# Replacing side chains on a minibinder for VPS25

Our starting design was an 80-residue helical minibinder, modelled with its third and fifth helices against vacuolar protein-sorting-associated protein 25 (VPS25).

The target sequence: MADFAWPWQYNFPPFFTIQPNLETRKKQLEAWCALVLDYHRQNKSYSVDVTEIQSAPLFCNKKLDRKLSIDGIYMVLEELRKQGHIEWKDPKTKKQGLLMWRTPEEWGKLIYSWVSSKSMQNSVCTLYELSEGEDSEGTEFHGLEKWLLLRALQALQDQGKAEIINFDGNEGVKFF

The starting binder: SRRRREEKLRLIARLMEEFAELAAEVRRGASPEEVVDRLFRRHPFLKEAFAGVSAEEVARLFEEAVRSGKFDQLRFLLGV

Structure prediction before any mutation:
């Protein structure tokens, strides 16, 4: 937390005011979205709780005595949801959800690129081999949580690049 | 458009000159509140963009922008 590299906008007080000019607001939202994703990536955090985040350093700069309004926070989070980075637990309340600072599709691309580099098409891999195995050490997806790994593999399956399979009580995947 | 972008860049140049003048006034003892209020009357979009920011902080930001020569803040405010 203390070592997070805040962007210059975080120290610019108008960044915390929803800008009335639409061209400016577009740039403002882009910067906020990038900041939110970077913040969660640094912390390896995959969850969002609006009640908690309102007072967190992300949206509340105590040095400047400025905070983004709840309306502004929801503008940012909705943009992230449209980009595939947020999935609400309850879409009606929008209070808690998953925050995927890298989308399942992006994780799938990294996994498939690695599979291709190892010439592993038409082979079956276990989820353990992908996330914890020695061969995947050094990859960005090494240590990826099972729920997100499965979503990444599902994204590949939707593209016809993989098939998720069960065998002997374990999940595996075949890449094409 | 290209023409609209060029007009905004010209406005940025003029605003930096105005910021420098206002910063000099504050250094000579002028009230930040009076100086910033005059600037906001001349450029109402700045008043809206800086809603909730004190005149002292606005003056400090303008002085910093002039000293550094960096236009990032004005580019942000004008969406360019």
């Amino acid at each position: 937390m203390a070592d997070f590299a805040w962007p210059w906008q975080y120290n610019f007080p108008p960044f915390f005011t929803i800008q009335p000019n639409l061209e400016t607001r577009k740039k403002q939202l882009e910067a906020w979205c990038a900041l939110v994703l970077d913040y969660h990536r640094q912390n390896k955090s995959y969850s969002v709780d609006v009640t908690e985040i309102q007072s967190a350093p992300l949206f509340c700069n105590k040095k400047l005595d400025r905070k983004l309004s709840i309306d502004g926070i929801y503008m940012v989070l909705e943009e992230l949801r449209k980009q595939g980075h947020i999935e609400w637990k309850d879409p009606k309340t929008k209070k808690q959800g998953l925050l995927m600072w890298r989308t399942p599709e992006e994780w799938g691309k990294l996994i498939y690129s690695w599979v291709s580099s190892k010439s592993m098409q038409n082979s079956v891999c276990t989820l353990y081999e992908l996330s914890e195995g020695e061969d995947s050490e050094g990859t960005e997806f090494h240590g990826l949580e099972k729920w997100l790994l499965l979503r990444a593999l599902q994204a590949l399956q939707d593209q016809g690049k993989a098939e998720i399979i069960n065998f002997d009580g374990n999940e595996g995947v075949k890449f094409f | 458009s290209r023409r609209r972008r060029e007009e905004k860049l010209r406005l940025i140049a003029r605003l930096m000159e105005e910021f420098a003048e206002l910063a000099a006034e504050v250094r000579r003892g002028a009230s930040p509140e009076e100086v910033v209020d005059r600037l906001f009357r001349r450029h109402p979009f700045l008043k809206e963009a800086f809603a909730g920011v004190s005149a002292e902080e606005v003056a400090r930001l303008f002085e910093e922008a002039v000293r550094s020569g960096k236009f990032d803040q004005l580019r942000f405010l004008l969406g360019v």

The binder's Phe50, Phe76 and Leu77 gathered around the target's Phe12, while Val53, Glu57 and Leu61 lay against the target's Pro13. From helix 1, Arg4 and Lys8 formed salt bridges with the target's Glu23, and backbone hydrogen bonds reached its Thr17, Gln19, Thr24 and Arg66.

Every structure and binding outcome here came from computational prediction, and none was measured. In each round, a script replaced binder residues in the current lead, which at first was the starting design.

## 1. Ala49→Val

We began in helix 3, where Ala49 made a backbone hydrogen bond to the target's Gln19. Valine was predicted to destabilize the complex, and we kept alanine. The new residue touched the target's Pro14, but the hydrogen bond disappeared, and the binder's Phe50 lost the target's Phe12. The larger side chain may have nudged the helix out of place.

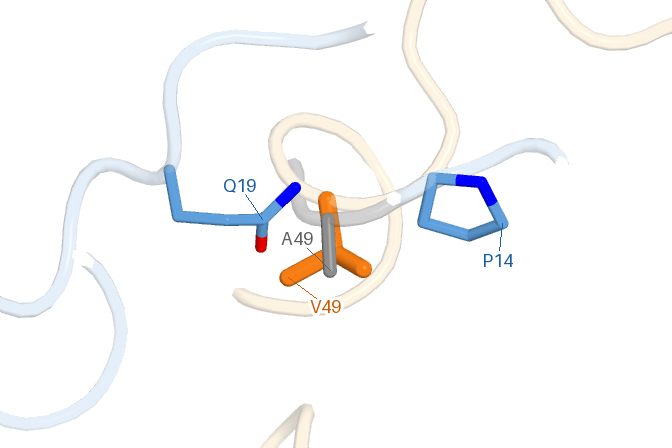
Ala49→Val beside Pro14 and Gln19, with the old side chain in gray, the new one in orange and target residues in blue. Throughout, dashed lines are the polar contacts of just the one model drawn; the discussion ignores those that don't recur across predictions.

## 2. Ala49→Glu

Next, the same alanine beside the target's Gln19 became glutamate. This variant ranked lower and was dropped. Glu49 kept the hydrogen bond and rested against the target's Gln19 and Pro20, while the binder's Phe76 gained a backbone bond to Thr24. Yet Phe50 again left the target's Phe12. That shared loss suggests that extra bulk here disturbed the neighbouring aromatic contact.

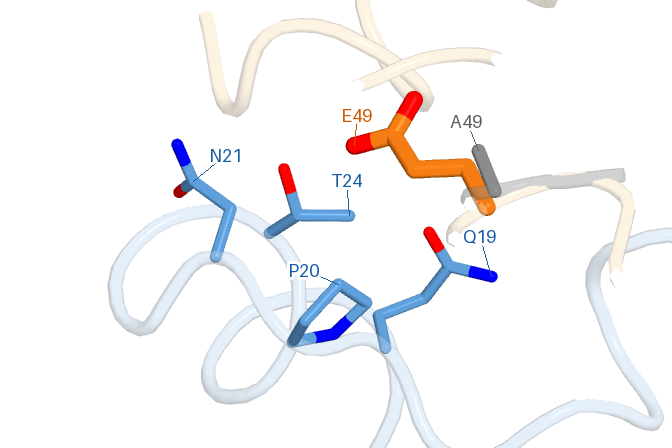
Ala49→Glu with the target's Gln19, Pro20, Asn21 and Thr24.

## 3. Ala51→Pro

In the following loop, Ala51 made backbone hydrogen bonds to the target's Thr17 and Arg66. With proline, the design ranked about level with the current lead, which stayed in place. Pro51 lost both bonds but lay against Thr17, and the binder's Glu57 picked up a salt bridge to Arg66. The gains and losses perhaps cancelled.

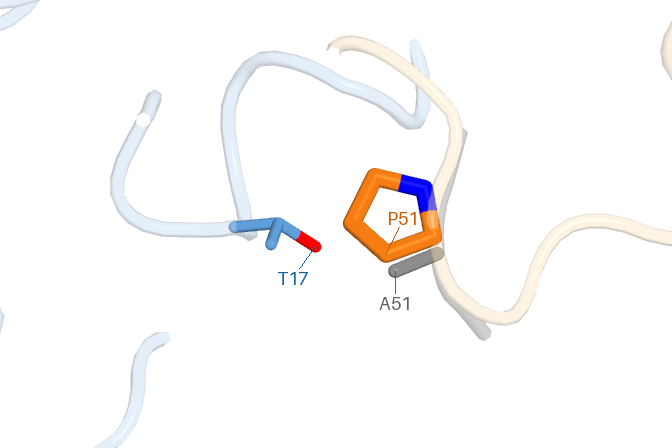
Ala51→Pro next to the target's Thr17.

## 4. Ala49→Gln + Gln73→Asp

This round changed the alanine bonded to the target's Gln19, along with Gln73 in helix 5, which leaned on the target's Trp8 and Phe12. The pair was expected to hurt badly and was discarded. No reliable binding arrangement emerged. Crowding at position 49 or a negative charge beside aromatic rings could have been responsible, but we could not separate them.

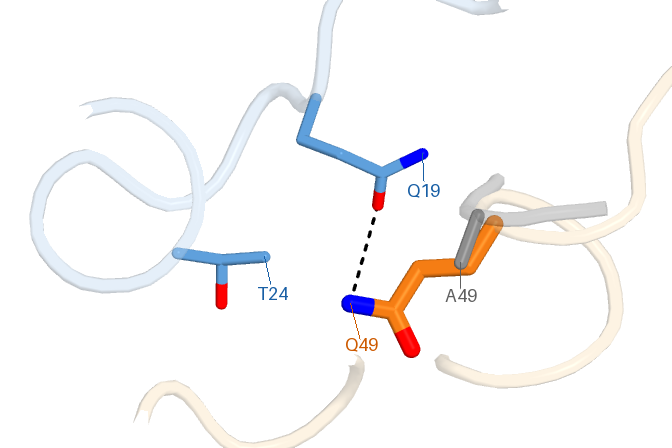
Ala49→Gln near the target's Gln19 and Thr24.

## 5. Asp72→Pro + Phe76→Leu

Both positions lay in helix 5. Asp72 touched the target's Trp8, and Phe76 reached across its Trp8, Phe12, Phe15, Gln19, Thr24 and Gln28. The variant ranked far lower, so the lead stood. Its placement was too uncertain to read contacts from. Proline tends to disrupt helices and leucine offers less surface than phenylalanine, so either could have contributed.

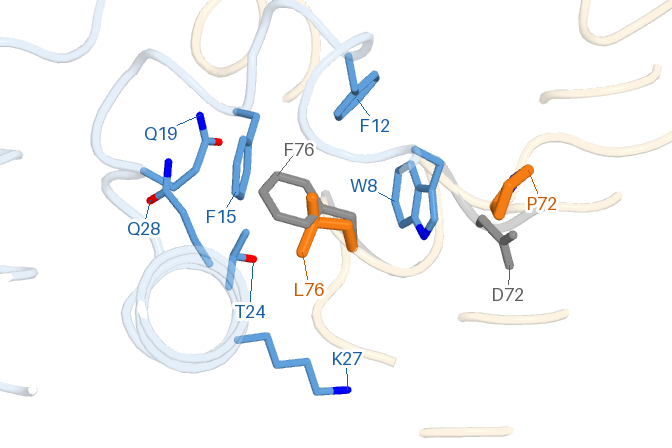
Asp72→Pro + Phe76→Leu with target residues including Trp8, Phe12, Phe15 and Gln28.

## 6. Glu57→Phe + Asp72→Met

Here two acids became hydrophobic: Glu57 in helix 4, which met the target's Pro13, and Asp72, beside its Trp8. Together they were predicted to destabilize the complex, and neither was kept. Phe57 exchanged Pro13 for the target's Leu64, while Met72 stayed on Trp8. Added hydrophobic surface was apparently not enough, though the contacts did not single out a cause.

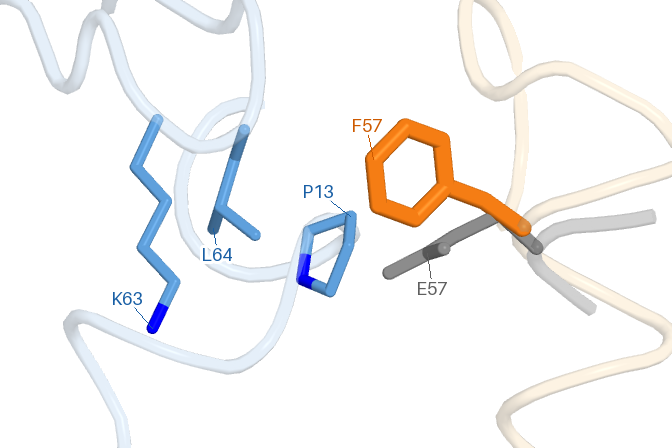
Glu57→Phe with the target's Pro13, Lys63 and Leu64.

## 7. Ala49→Asp + Leu77→Ala

We returned to the alanine by the target's Gln19, and also to helix 5, where Leu77 covered the target's Phe12 and Pro14 and made a backbone hydrogen bond to Thr24. A large predicted destabilization ruled this pair out. The binder had no dependable placement. Shortening leucine plausibly left a hydrophobic gap, although the aspartate may also have mattered.

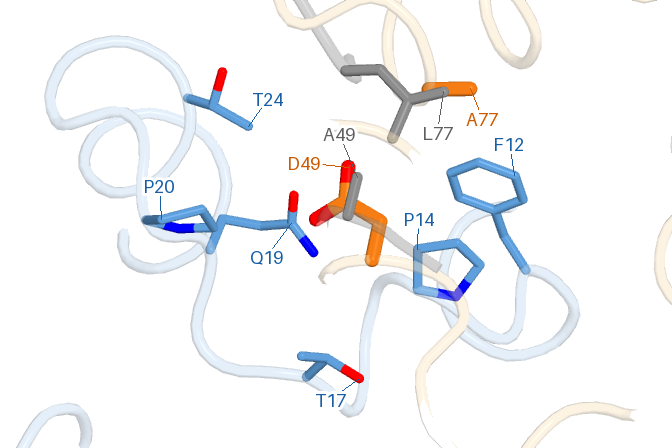
Ala49→Asp + Leu77→Ala, overlaid on the lead's pose, with the target's Phe12, Pro14, Gln19 and Thr24.

## 8. Gln73→Phe + Phe76→Tyr

Gln73 and Phe76 both touched the target's Trp8 and Phe12, with Phe76 spreading farther across the site. Replacing them was expected to hurt, and we retained the lead. Both new rings met Trp8 and Phe12, but Tyr76 gained the target's Lys27 while losing Phe15, Gln19 and Thr24. Elsewhere, the binder's Ala51 lost its bond to Arg66, Gly79 its bond to Thr24, and Leu77 its contact with Pro14. The combined bulk may have shifted the binder.

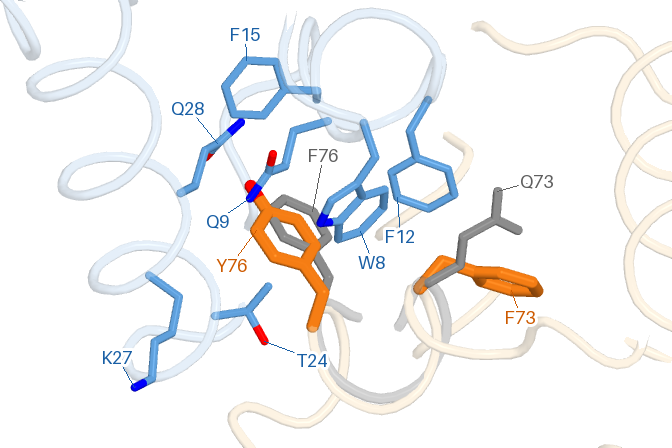
Gln73→Phe + Phe76→Tyr with target residues including Trp8, Phe12, Lys27 and Gln28.

## 9. Leu78→Lys

Leu78, in helix 5, only grazed the target's Glu23 and Thr24. The lysine variant ranked lower and was set aside. Lys78 remained just as peripheral, forming no salt bridge with Glu23, while the binder's Glu57 left the target's Pro13 and Leu77 left Pro14. The effect was probably indirect, perhaps through the binder's own packing.

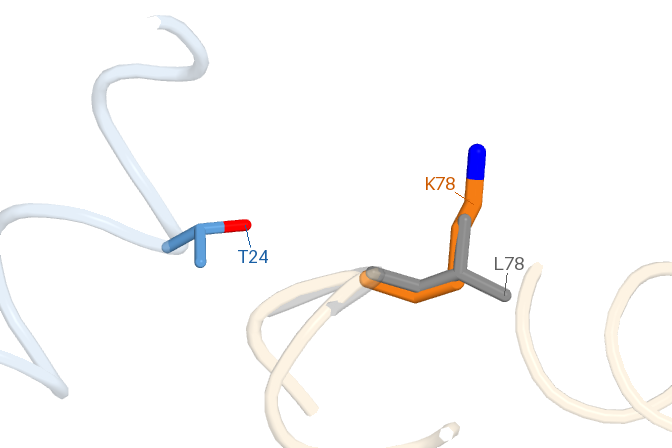
Leu78→Lys near the target's Thr24.

## 10. Phe76→His

This time we changed only Phe76, the ring spanning the target's Trp8, Phe12, Phe15 and nearby polar residues. Histidine was predicted to destabilize the complex, so phenylalanine stayed. His76 retained only Trp8, and the binder's Phe50 and Asp72 lost Phe12 and Trp8, respectively. A smaller, more polar ring seemed a poor match for this aromatic patch.

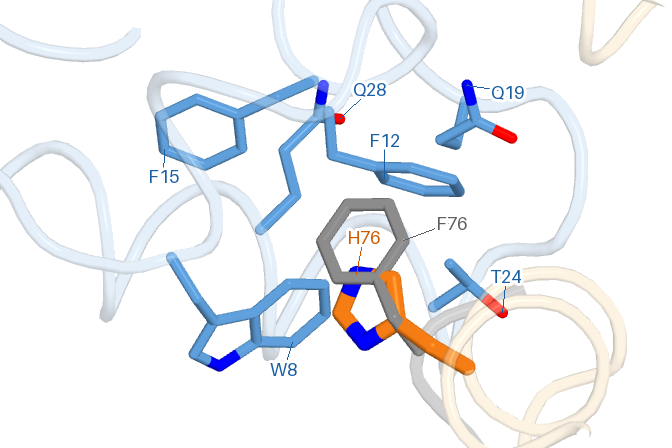
Phe76→His with target residues including Trp8, Phe12, Phe15 and Gln19.

## 11. Leu77→Tyr

Now Leu77, seated on the target's Phe12 and Pro14, became tyrosine. The replacement was expected to hurt considerably and was not adopted. Tyr77 kept those neighbours, reached the target's Gln19 and hydrogen-bonded to the backbone of Pro14 and Phe15, while the binder's Phe76 gained Lys27. But the bond from position 77 to Thr24 vanished, as did the binder-to-target contacts Arg4–Glu23, Phe50–Phe12 and Asp72–Trp8. The larger ring likely made room for itself at the expense of the surrounding interface.

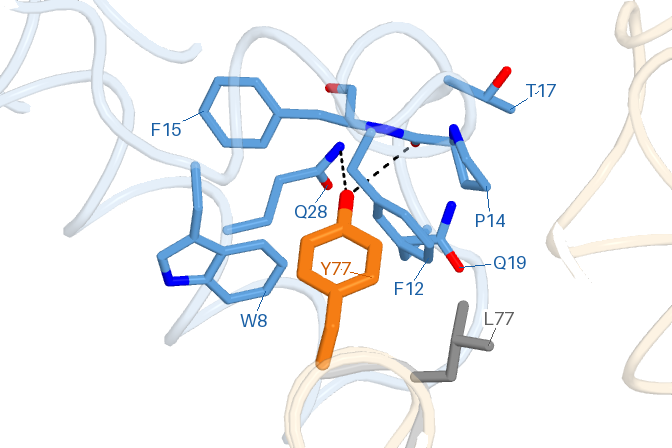
Leu77→Tyr with target residues including Phe12, Pro14, Phe15 and Gln19.

## 12. Phe50→Gly + Leu77→Gln

Phe50 and Leu77 both rested on the target's Phe12 and Pro14, from different helices. This variant ranked far below the current lead and went no further. The prediction could not settle on a bound arrangement. Removing one side chain and making the other polar presumably stripped hydrophobic cover from that patch, though their individual shares were unknown.

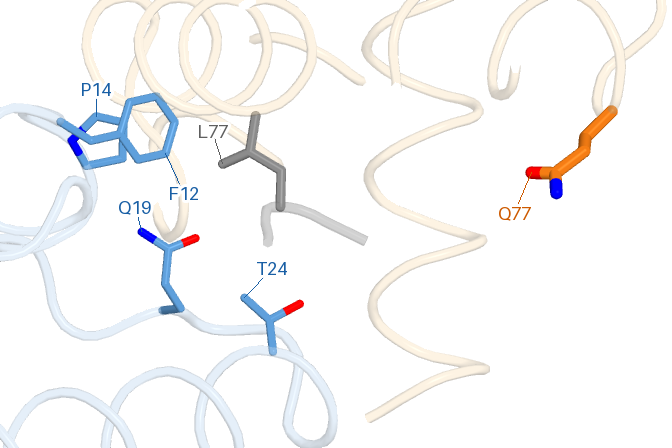
Leu77→Gln, overlaid on the lead's pose, with the target's Phe12, Pro14, Gln19 and Thr24.

## 13. Leu61→Val

In helix 4, Leu61 lay against the target's Pro13. Valine was predicted to stabilize the complex, and this design became the current lead. Val61 kept Pro13 and also reached the target's Phe12. A shorter, still hydrophobic side chain may have let the helix settle closer.

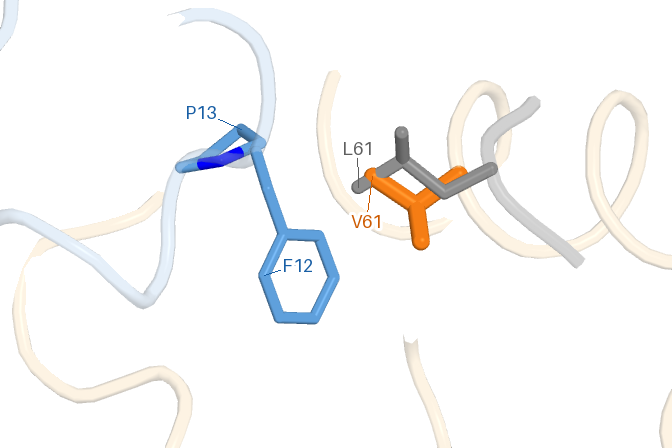
Leu61→Val against the target's Phe12 and Pro13.

## 14. Asp72→Arg + Gly79→Ala

With Val61 in place, we changed Asp72, beside the target's Trp8, and Gly79, whose backbone bonded to the target's Thr24 just beyond helix 5. The pair ranked higher, and both replacements were carried forward. Arg72 stayed on Trp8, while Ala79 traded the hydrogen bond for contact with the target's Glu23 and Lys27. The binder's Leu77 lost Pro14. Arginine can lie favorably against an aromatic ring, and alanine adds a little packing surface, so either might explain the gain.

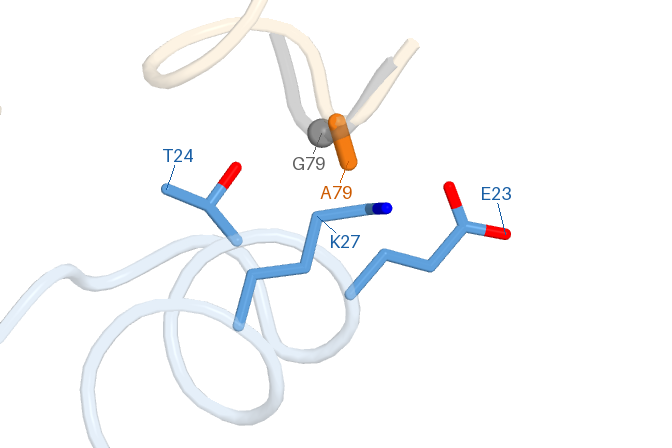
Gly79→Ala with the target's Glu23, Thr24 and Lys27.

## 15. Gly52→Ala + Leu78→Trp

The loop residue Gly52 made a backbone hydrogen bond to the target's Arg66, and Leu78 brushed its Thr24. These replacements were predicted to destabilize the complex severely, leaving the lead unchanged. No trustworthy bound structure resulted. The loop may have needed glycine's flexibility, or tryptophan may have been too bulky.

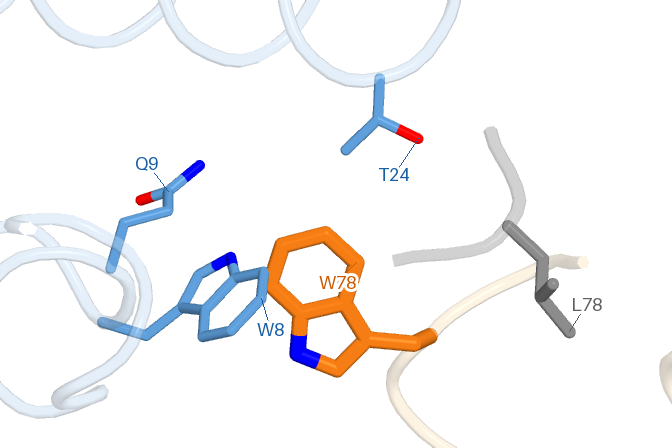
Leu78→Trp, overlaid on the lead's pose, with the target's Trp8, Gln9 and Thr24.

## What this target wants

The best design came from round 14 and carried Leu61→Val + Asp72→Arg + Gly79→Ala. It ranked far higher than the start, with a confidently predicted interface.

Its sequence: SRRRREEKLRLIARLMEEFAELAAEVRRGASPEEVVDRLFRRHPFLKEAFAGVSAEEVARVFEEAVRSGKFRQLRFLLAV

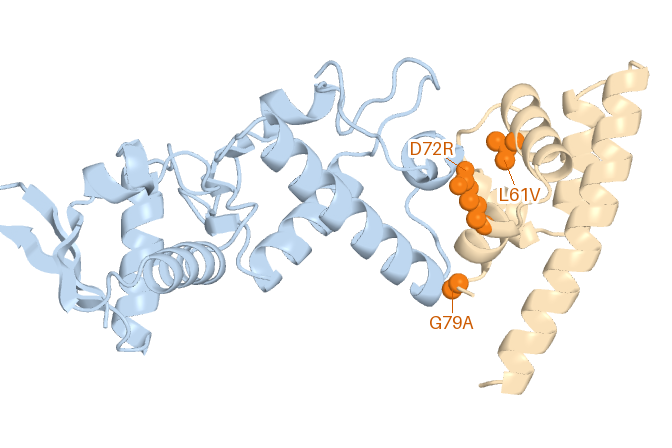
The final complex, with the target in pale blue, the binder in pale orange and side chains that differ from the start as orange spheres.

The predictions favored close hydrophobic packing around the target's Trp8, Phe12, Pro13 and Pro14. On the binder, that meant phenylalanine at 50 and 76, leucine at 77 and the compact valine at 61. Alanine suited position 49, and arginine at 72 with alanine at 79 was favored as a pair. Around this core, the best design retained Gln73 on the target's Trp8 and Phe12, Gly52 bonded to its Arg66, and salt bridges from Arg4 and Lys8 to its Glu23, although those two basic residues were never varied.

The predictions argued against enlarging position 49, a polar ring at 76, tyrosine at 77 and lysine at 78. Above all, they favored replacements that left Phe50 on the target's Phe12: every variant seen to lose that contact ranked lower, even when it gained new hydrogen bonds.